# Designing a nanobody against HypA

The target is hydrogenase maturation factor HypA from the Terrabacteria group: MHELSVASDLLELVQAELKGQEVQVESIHLKLGVLAGVVKEALEFSFEVVTQRTELAGAKLLIEDVPLGIYCLNCKAEKVLEGVQSLRCPECGQLSGDIRQGKELELVTLAVRDLERQEVYG

The starting nanobody, numbered sequentially along its chain: QVQLQESGGGLVQAGGSLRLSCAVSGSTVIFILQDWYRQAPGKQRELVASLIMGIFTDYADSVKGRFTITRDNAKNTVYLQMNSLKPEDTAVYYCHALMGSLARFSSEDDYWGQGTQVTVSS

Modelled complex:
């Protein structure tokens, strides 16, 4: 249900970006952070469902998973975490609220192909 | 427009307890991160307690075992129960929330309250 709503919003966003252009969308690159609360496979299925009867039918949804990352003041470095159960630095154990990645739900790019036109003389 | 409002701060003797509340208004959007921070005079703001995706909790070592973060979904309110308070807990406490959304152009993913003063006398 949440993923269906997200998929519908994504469809509208892509349509708005391409309004007035005669292109075929080949792929859609989306960043999906672990904190976004969106199940990747459910989103992929939902997107297929909402695009079936649109000009986006058959476009590939390419999802880049982004793990949770914090900045650790003690280590003075960014750290990538496993999972979302804790905000602790995996090296020193210090708690950090400085989230540097993992919040994404972001349309990154569209790969498109121009549609050929045929002139008709009548 | 989302707004966070803290309450429940005040003056308490060492060893006492307080419960802070953070009421969320202006939206029914589900937050993926809800936290409490604190800032003592002359110190950097520090993360005290975190509720991650409504399920996982994490705490700074200085408060672990004494502080508990909870959420009441019906009231759209997050609480920080603070027990066995020490003078070192004296600070302004801020609630913070991170909203999950599909947004490329929004800078309003993070929301902060105005803070509530907690003073622990020895």

All structures and outcomes here come from computation, not measurement.

## Step 1: Ile52Pro and Leu102Tyr

The nanobody's Ile52 (CDR2) packs against target Val84, Ser86 and Leu87, and its Leu102 (CDR3) against Asp9, Leu10 and Leu105. Can I order Ile52Pro with Leu102Tyr and expect to keep binding?

Result: No, predicted binding drops. Proline only grazes target Val84 and Gln85, while tyrosine shifts to His2 and Val6. Both give up hydrophobic contacts, so either could be responsible.

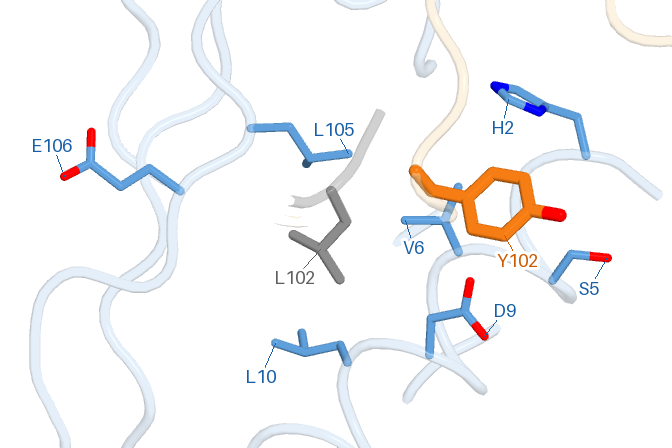
Leu102Tyr near target His2, Val6 and Leu105, with old side chain gray, new orange and target blue. Throughout, dashed lines are the polar contacts of just the one model drawn; the text counts only contacts that most of the models share.

## Step 2: Leu33Gly

Leu33 in CDR1 rests on target Ile99. What is the expected effect of Leu33Gly?

Result: Binding is likely impaired. Glycine makes no steady contact, and the nanobody's Met53 loses target Val84. Removing the side chain probably leaves hydrophobic surface uncovered.

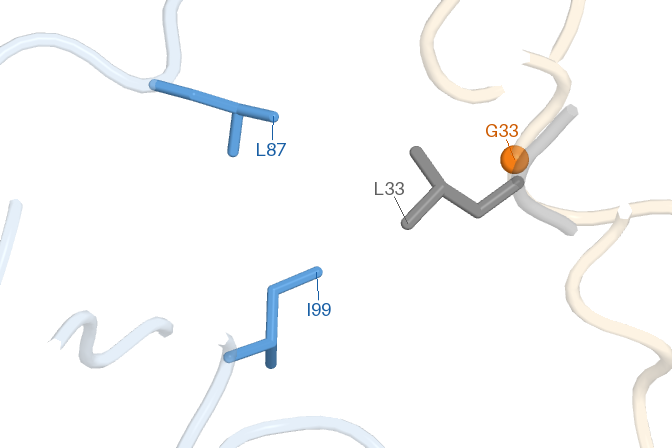
Leu33Gly with target Leu87 and Ile99.

## Step 3: Ile52Val and Ser101Trp

The nanobody's Ile52 covers target Val84, Ser86 and Leu87; its Ser101 (CDR3) only brushes Leu105. Does Ile52Val with Ser101Trp bind more tightly than the current lead?

Result: No, less tightly, as modelled. Valine keeps only target Val84, tryptophan adds little, and the nanobody's Asp58 loses its hydrogen bond to the target's Leu87 backbone. Valine may be too short, though it is not tested alone.

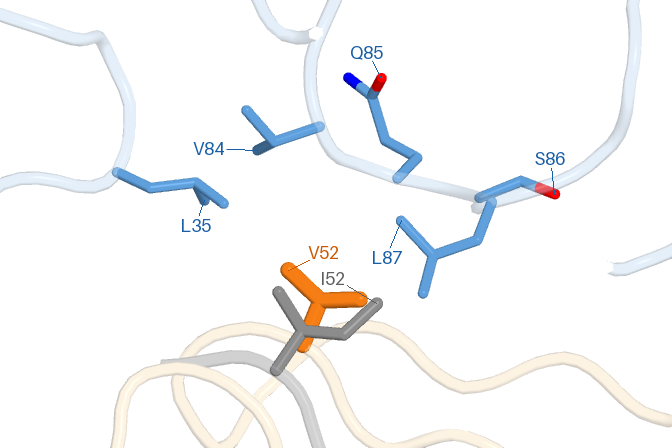
Ile52Val with target Val84, Ser86 and Leu87.

## Step 4: Phe56Tyr

Phe56 in CDR2 lies against target Val84 and Gln85. Can I order Phe56Tyr and expect to keep binding?

Result: Yes, predicted binding holds steady, and the lead is unchanged. Tyrosine covers the same residues, suggesting that the ring does the work and the hydroxyl adds little.

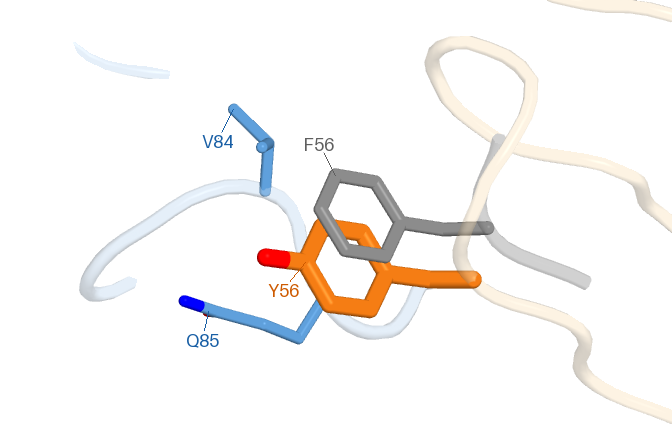
Phe56Tyr with target Val84 and Gln85.

## Step 5: Met53Ile

Met53 in CDR2 touches target Leu35 and Val84. How is Met53Ile expected to compare with the current lead?

Result: It is likely comparable and is not kept. Isoleucine retains target Val84 but lets go of Leu35, a loss this hydrophobic replacement seems to tolerate.

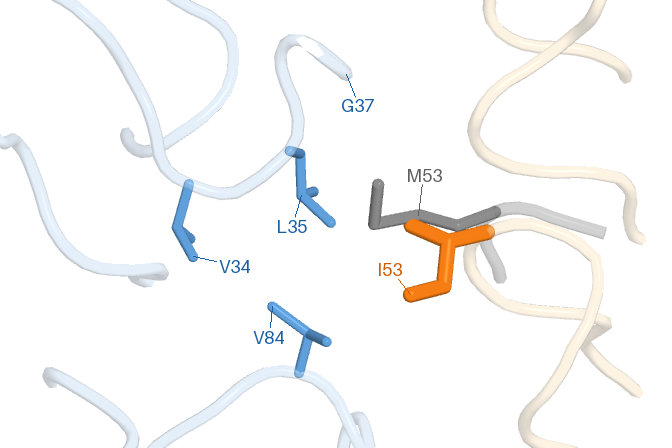
Met53Ile with target Leu35 and Val84.

## Step 6: Ile52Thr and Phe56Ala

Together, the nanobody's Ile52 and Phe56 cover the target loop from Val84 to Leu87. Does Ile52Thr with Phe56Ala bind more tightly?

Result: No, far less tightly by prediction. The complex cannot be modelled reliably, so new contacts are unknown. Shrinking both hydrophobic side chains plausibly removes an anchor.

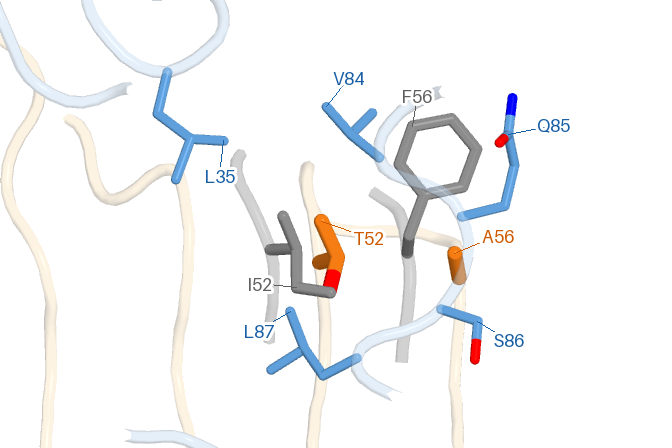
Ile52Thr and Phe56Ala with target Val84 through Leu87.

## Step 7: Gly100Arg and Ser106Gly

Neither Gly100 nor Ser106, both in CDR3, touches the target consistently. Can I order Gly100Arg with Ser106Gly and expect to keep binding?

Result: Yes, predicted binding improves greatly, making this the current lead. Arginine hydrogen-bonds to the backbone of target Ala36 and Lys103 and packs against Ala36 and Leu105, which glycine at 106 grazes. The nanobody's Ile30 also gains target Gly37. Arginine's long reach probably bridges two target loops, although glycine may help by relaxing CDR3.

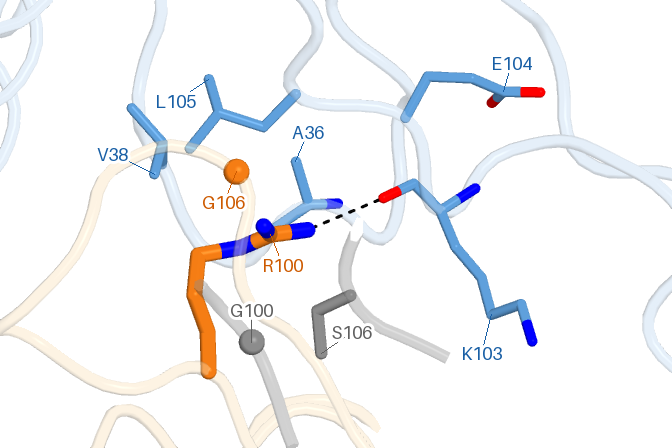
Gly100Arg and Ser106Gly with target Ala36, Lys103 and Leu105.

## Step 8: Phe56Leu

The nanobody's Phe56 still sits on target Val84 and Gln85. What is the expected effect of Phe56Leu?

Result: Binding is likely impaired. Leucine touches the same residues, so contacts alone do not explain it. Since tyrosine is tolerated, a broad, flat ring may fit best.

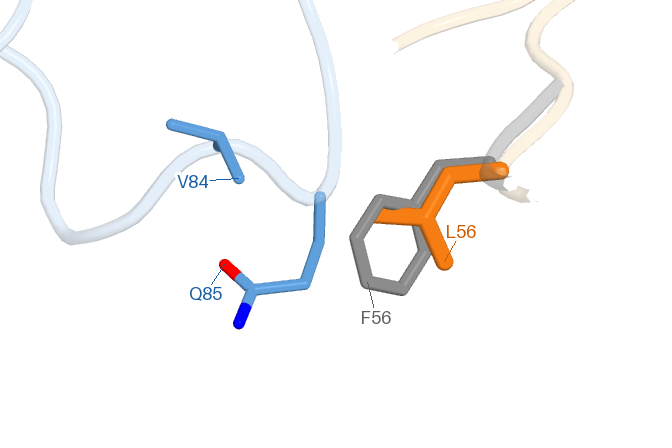
Phe56Leu with target Val84 and Gln85.

## Step 9: Ile55Glu and Ala103Gly

Ile55 (CDR2) has no steady target contact, and Ala103 (CDR3) just reaches target Asp9. Does Ile55Glu with Ala103Gly bind more tightly?

Result: Yes, more tightly, as modelled, and both mutations carry forward. Glutamate stays clear of the target, while glycine's backbone hydrogen-bonds to target Asp9. Added flexibility may allow that approach to the helix, but glutamate could also contribute.

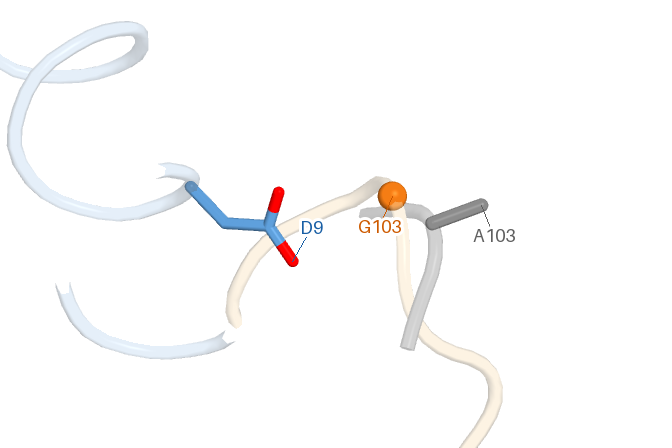
Ala103Gly with target Asp9.

## Step 10: Arg100Gln and Leu102Phe

The nanobody's Arg100 bonds to the backbone of target Ala36 and Lys103 and rests on Leu105; its Leu102 now meets His2 and Ser5. Can I order Arg100Gln with Leu102Phe and expect to keep binding?

Result: No, predicted binding drops sharply. Glutamine keeps only the packing, phenylalanine skims the helix, and the nanobody's Gly103 loses target Asp9. Glutamine may be too short to bridge the loops, and the ring may fit poorly.

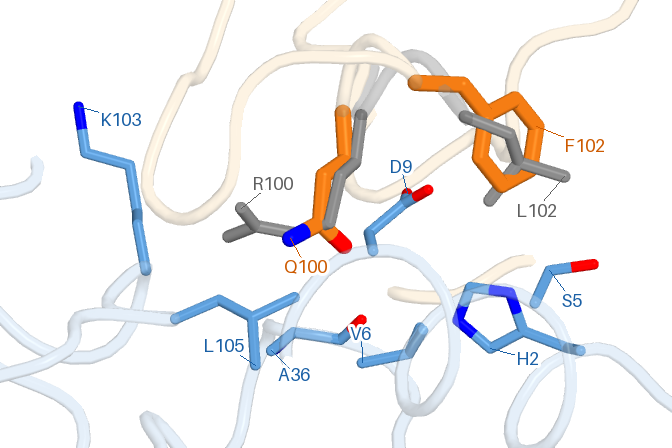
Arg100Gln and Leu102Phe with target His2, Ser5, Ala36 and Lys103.

## Step 11: Met53Leu

The nanobody's Met53 packs against target Leu35 and Val84. How is Met53Leu expected to compare with the current lead?

Result: Binding is likely improved, and this becomes the current lead. Leucine keeps both partners, so the contacts show no clear cause. It may pack with less flexibility than methionine while reaching Leu35, which isoleucine misses.

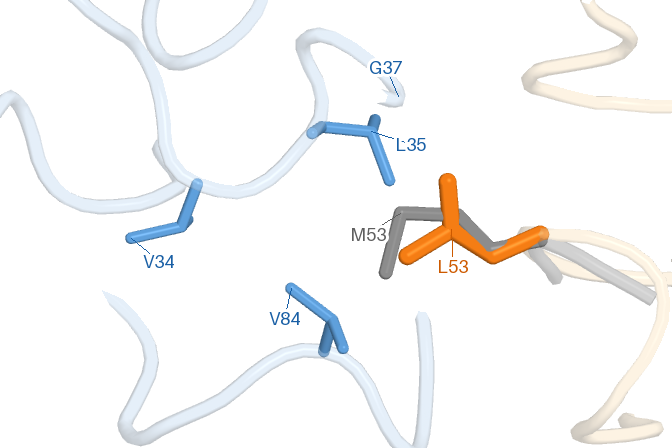
Met53Leu with target Leu35 and Val84.

## Step 12: Ser50Tyr and Arg100Asn

Ser50 (CDR2) lightly touches target Leu87, and the nanobody's Arg100 links target Ala36, Lys103 and Leu105. Does Ser50Tyr with Arg100Asn bind more tightly?

Result: No, far less tightly by prediction. Tyrosine packs against target Ser86, Leu87 and Leu95 and bonds to the Leu87 backbone, but asparagine keeps only the Ala36 bond. The nanobody's Leu53 and Phe56 also lose packing. Both a broken bridge and crowding by tyrosine are plausible.

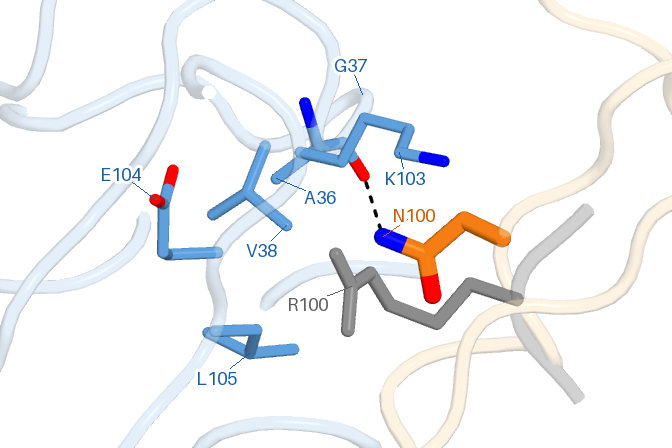
Arg100Asn with target Ala36, Lys103 and Leu105.

## Step 13: Leu33Ile and Leu102Ile

The nanobody's Leu33 now touches target Leu35, and its Leu102 touches Ser5. Can I order Leu33Ile with Leu102Ile and expect to keep binding?

Result: No, predicted binding drops. Isoleucine at 33 moves to target Leu87 and Ile99, while that at 102 only grazes His2. CDR1 loses target Ala36 and Gly37, and CDR3's polar contacts rearrange. Branching nearer the backbone may unsettle either loop.

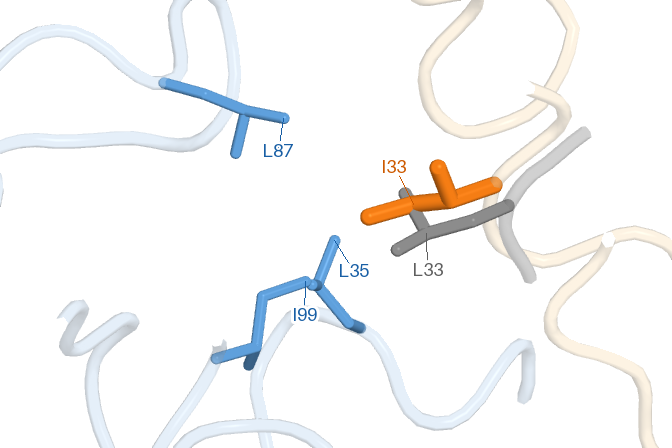
Leu33Ile with target Leu35, Leu87 and Ile99.

## Step 14: Phe31Ile and Met99Ile

Phe31 (CDR1) and Met99 (CDR3) have no lasting target contacts. What is the expected effect of Phe31Ile with Met99Ile?

Result: Binding is likely comparable, and the current lead stays. Neither isoleucine engages the target, which probably explains the indifference.

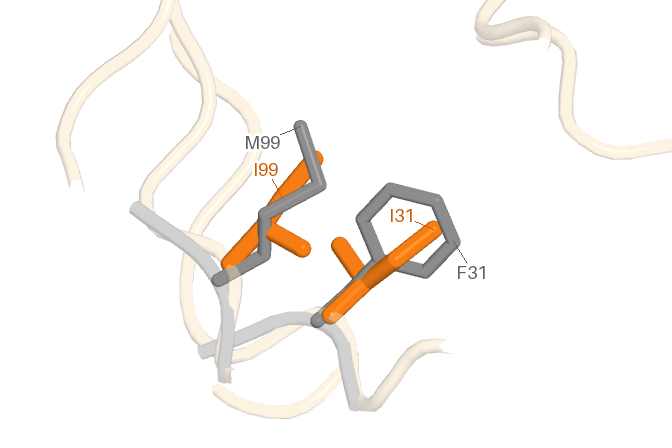
Phe31Ile and Met99Ile, with no target residue near enough to draw.

## Step 15: Glu108Gly

Glu108 in CDR3 makes only glancing contact with target Lys103. Does Glu108Gly bind more tightly?

Result: No, less tightly, as modelled. Glycine loses that contact, and the nanobody's Arg100 loses its bond to the same lysine's backbone. Glutamate may steady the loop or offer favorable charge near the lysine.

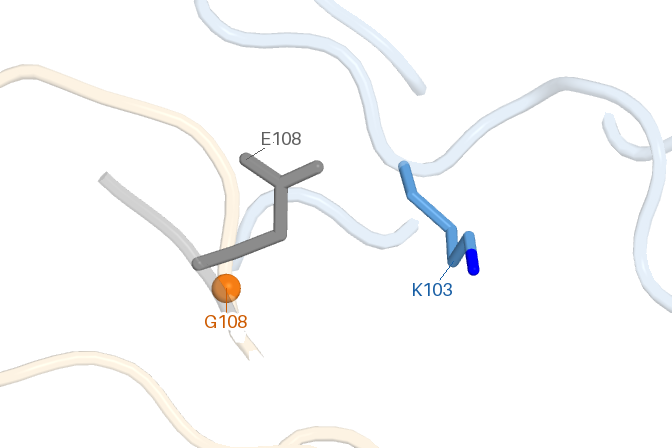
Glu108Gly with target Lys103.

## Step 16: Ile30Leu and Ile52Phe

Ile30 (CDR1) packs against target His2 and Gly37, and the nanobody's Ile52 against Ser86 and Leu87. Can I order Ile30Leu with Ile52Phe and expect to keep binding?

Result: No, predicted binding drops sharply. Leucine only skims target Ala36 and Gly37. Phenylalanine reaches target Leu35, Leu68, Val84 and Leu87, but the nanobody's Asp58 loses its hydrogen bond to Ser86. The ring may displace neighbors, though leucine could share responsibility.

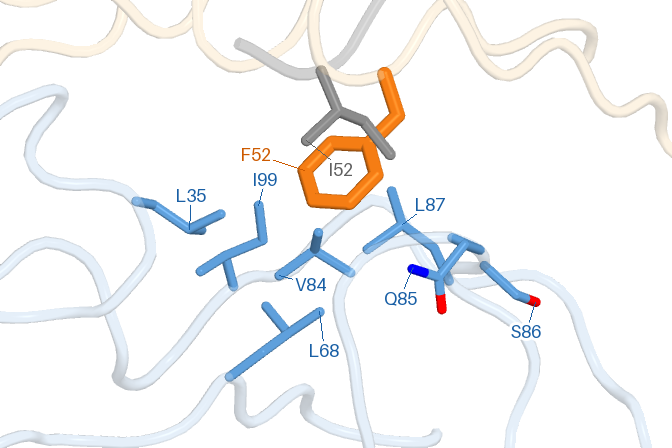
Ile52Phe with target Leu35, Leu68, Val84 and Leu87.

## The final design

The best design comes from step 11 and carries Met53Leu, Ile55Glu, Gly100Arg, Ala103Gly and Ser106Gly. It is predicted to bind far better than the start, with a confidently modelled interface.

Its sequence: QVQLQESGGGLVQAGGSLRLSCAVSGSTVIFILQDWYRQAPGKQRELVASLILGEFTDYADSVKGRFTITRDNAKNTVYLQMNSLKPEDTAVYYCHALMRSLGRFGSEDDYWGQGTQVTVSS

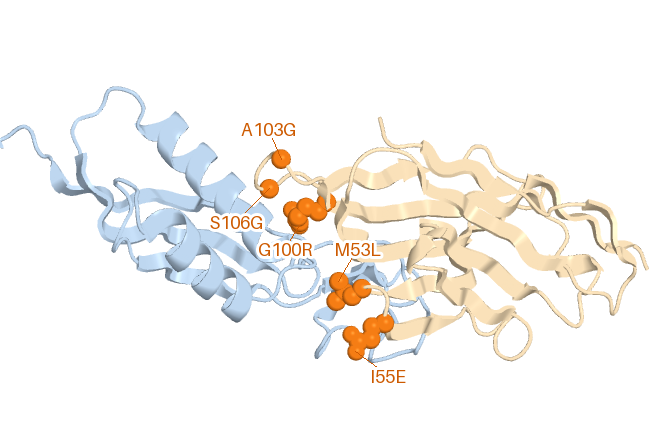
The final complex, with target pale blue, nanobody pale orange and mutated side chains as orange spheres.

## What does HypA want from a binder?

The predictions favor closely fitting hydrophobic side chains over target Leu35 and Val84 through Leu87: leucine at nanobody positions 33 and 53, isoleucine at 52 and an aromatic ring at 56. Beside them, the nanobody's Asp58 hydrogen-bonds to target Ser86 and Leu87 and joins framework Asp61 in salt bridges to Arg88, though neither aspartate is varied.

In CDR3, they favor Arg100 bridging the backbone of target Ala36 and Lys103, Gly103 approaching Asp9, and keeping Leu102, Gly106 and Glu108. The nanobody's Phe105, also never varied, nestles among target Val6, Leu10, Leu13, Leu30 and Leu107.

They disfavor glycine at nanobody positions 33 or 108 and leucine at 56. Designs that shorten Arg100 or replace Ile52 or Leu102 also fare worse, although those mutations always come paired. Extra contacts from a bulky ring are no guarantee of better predicted binding when neighboring residues lose theirs.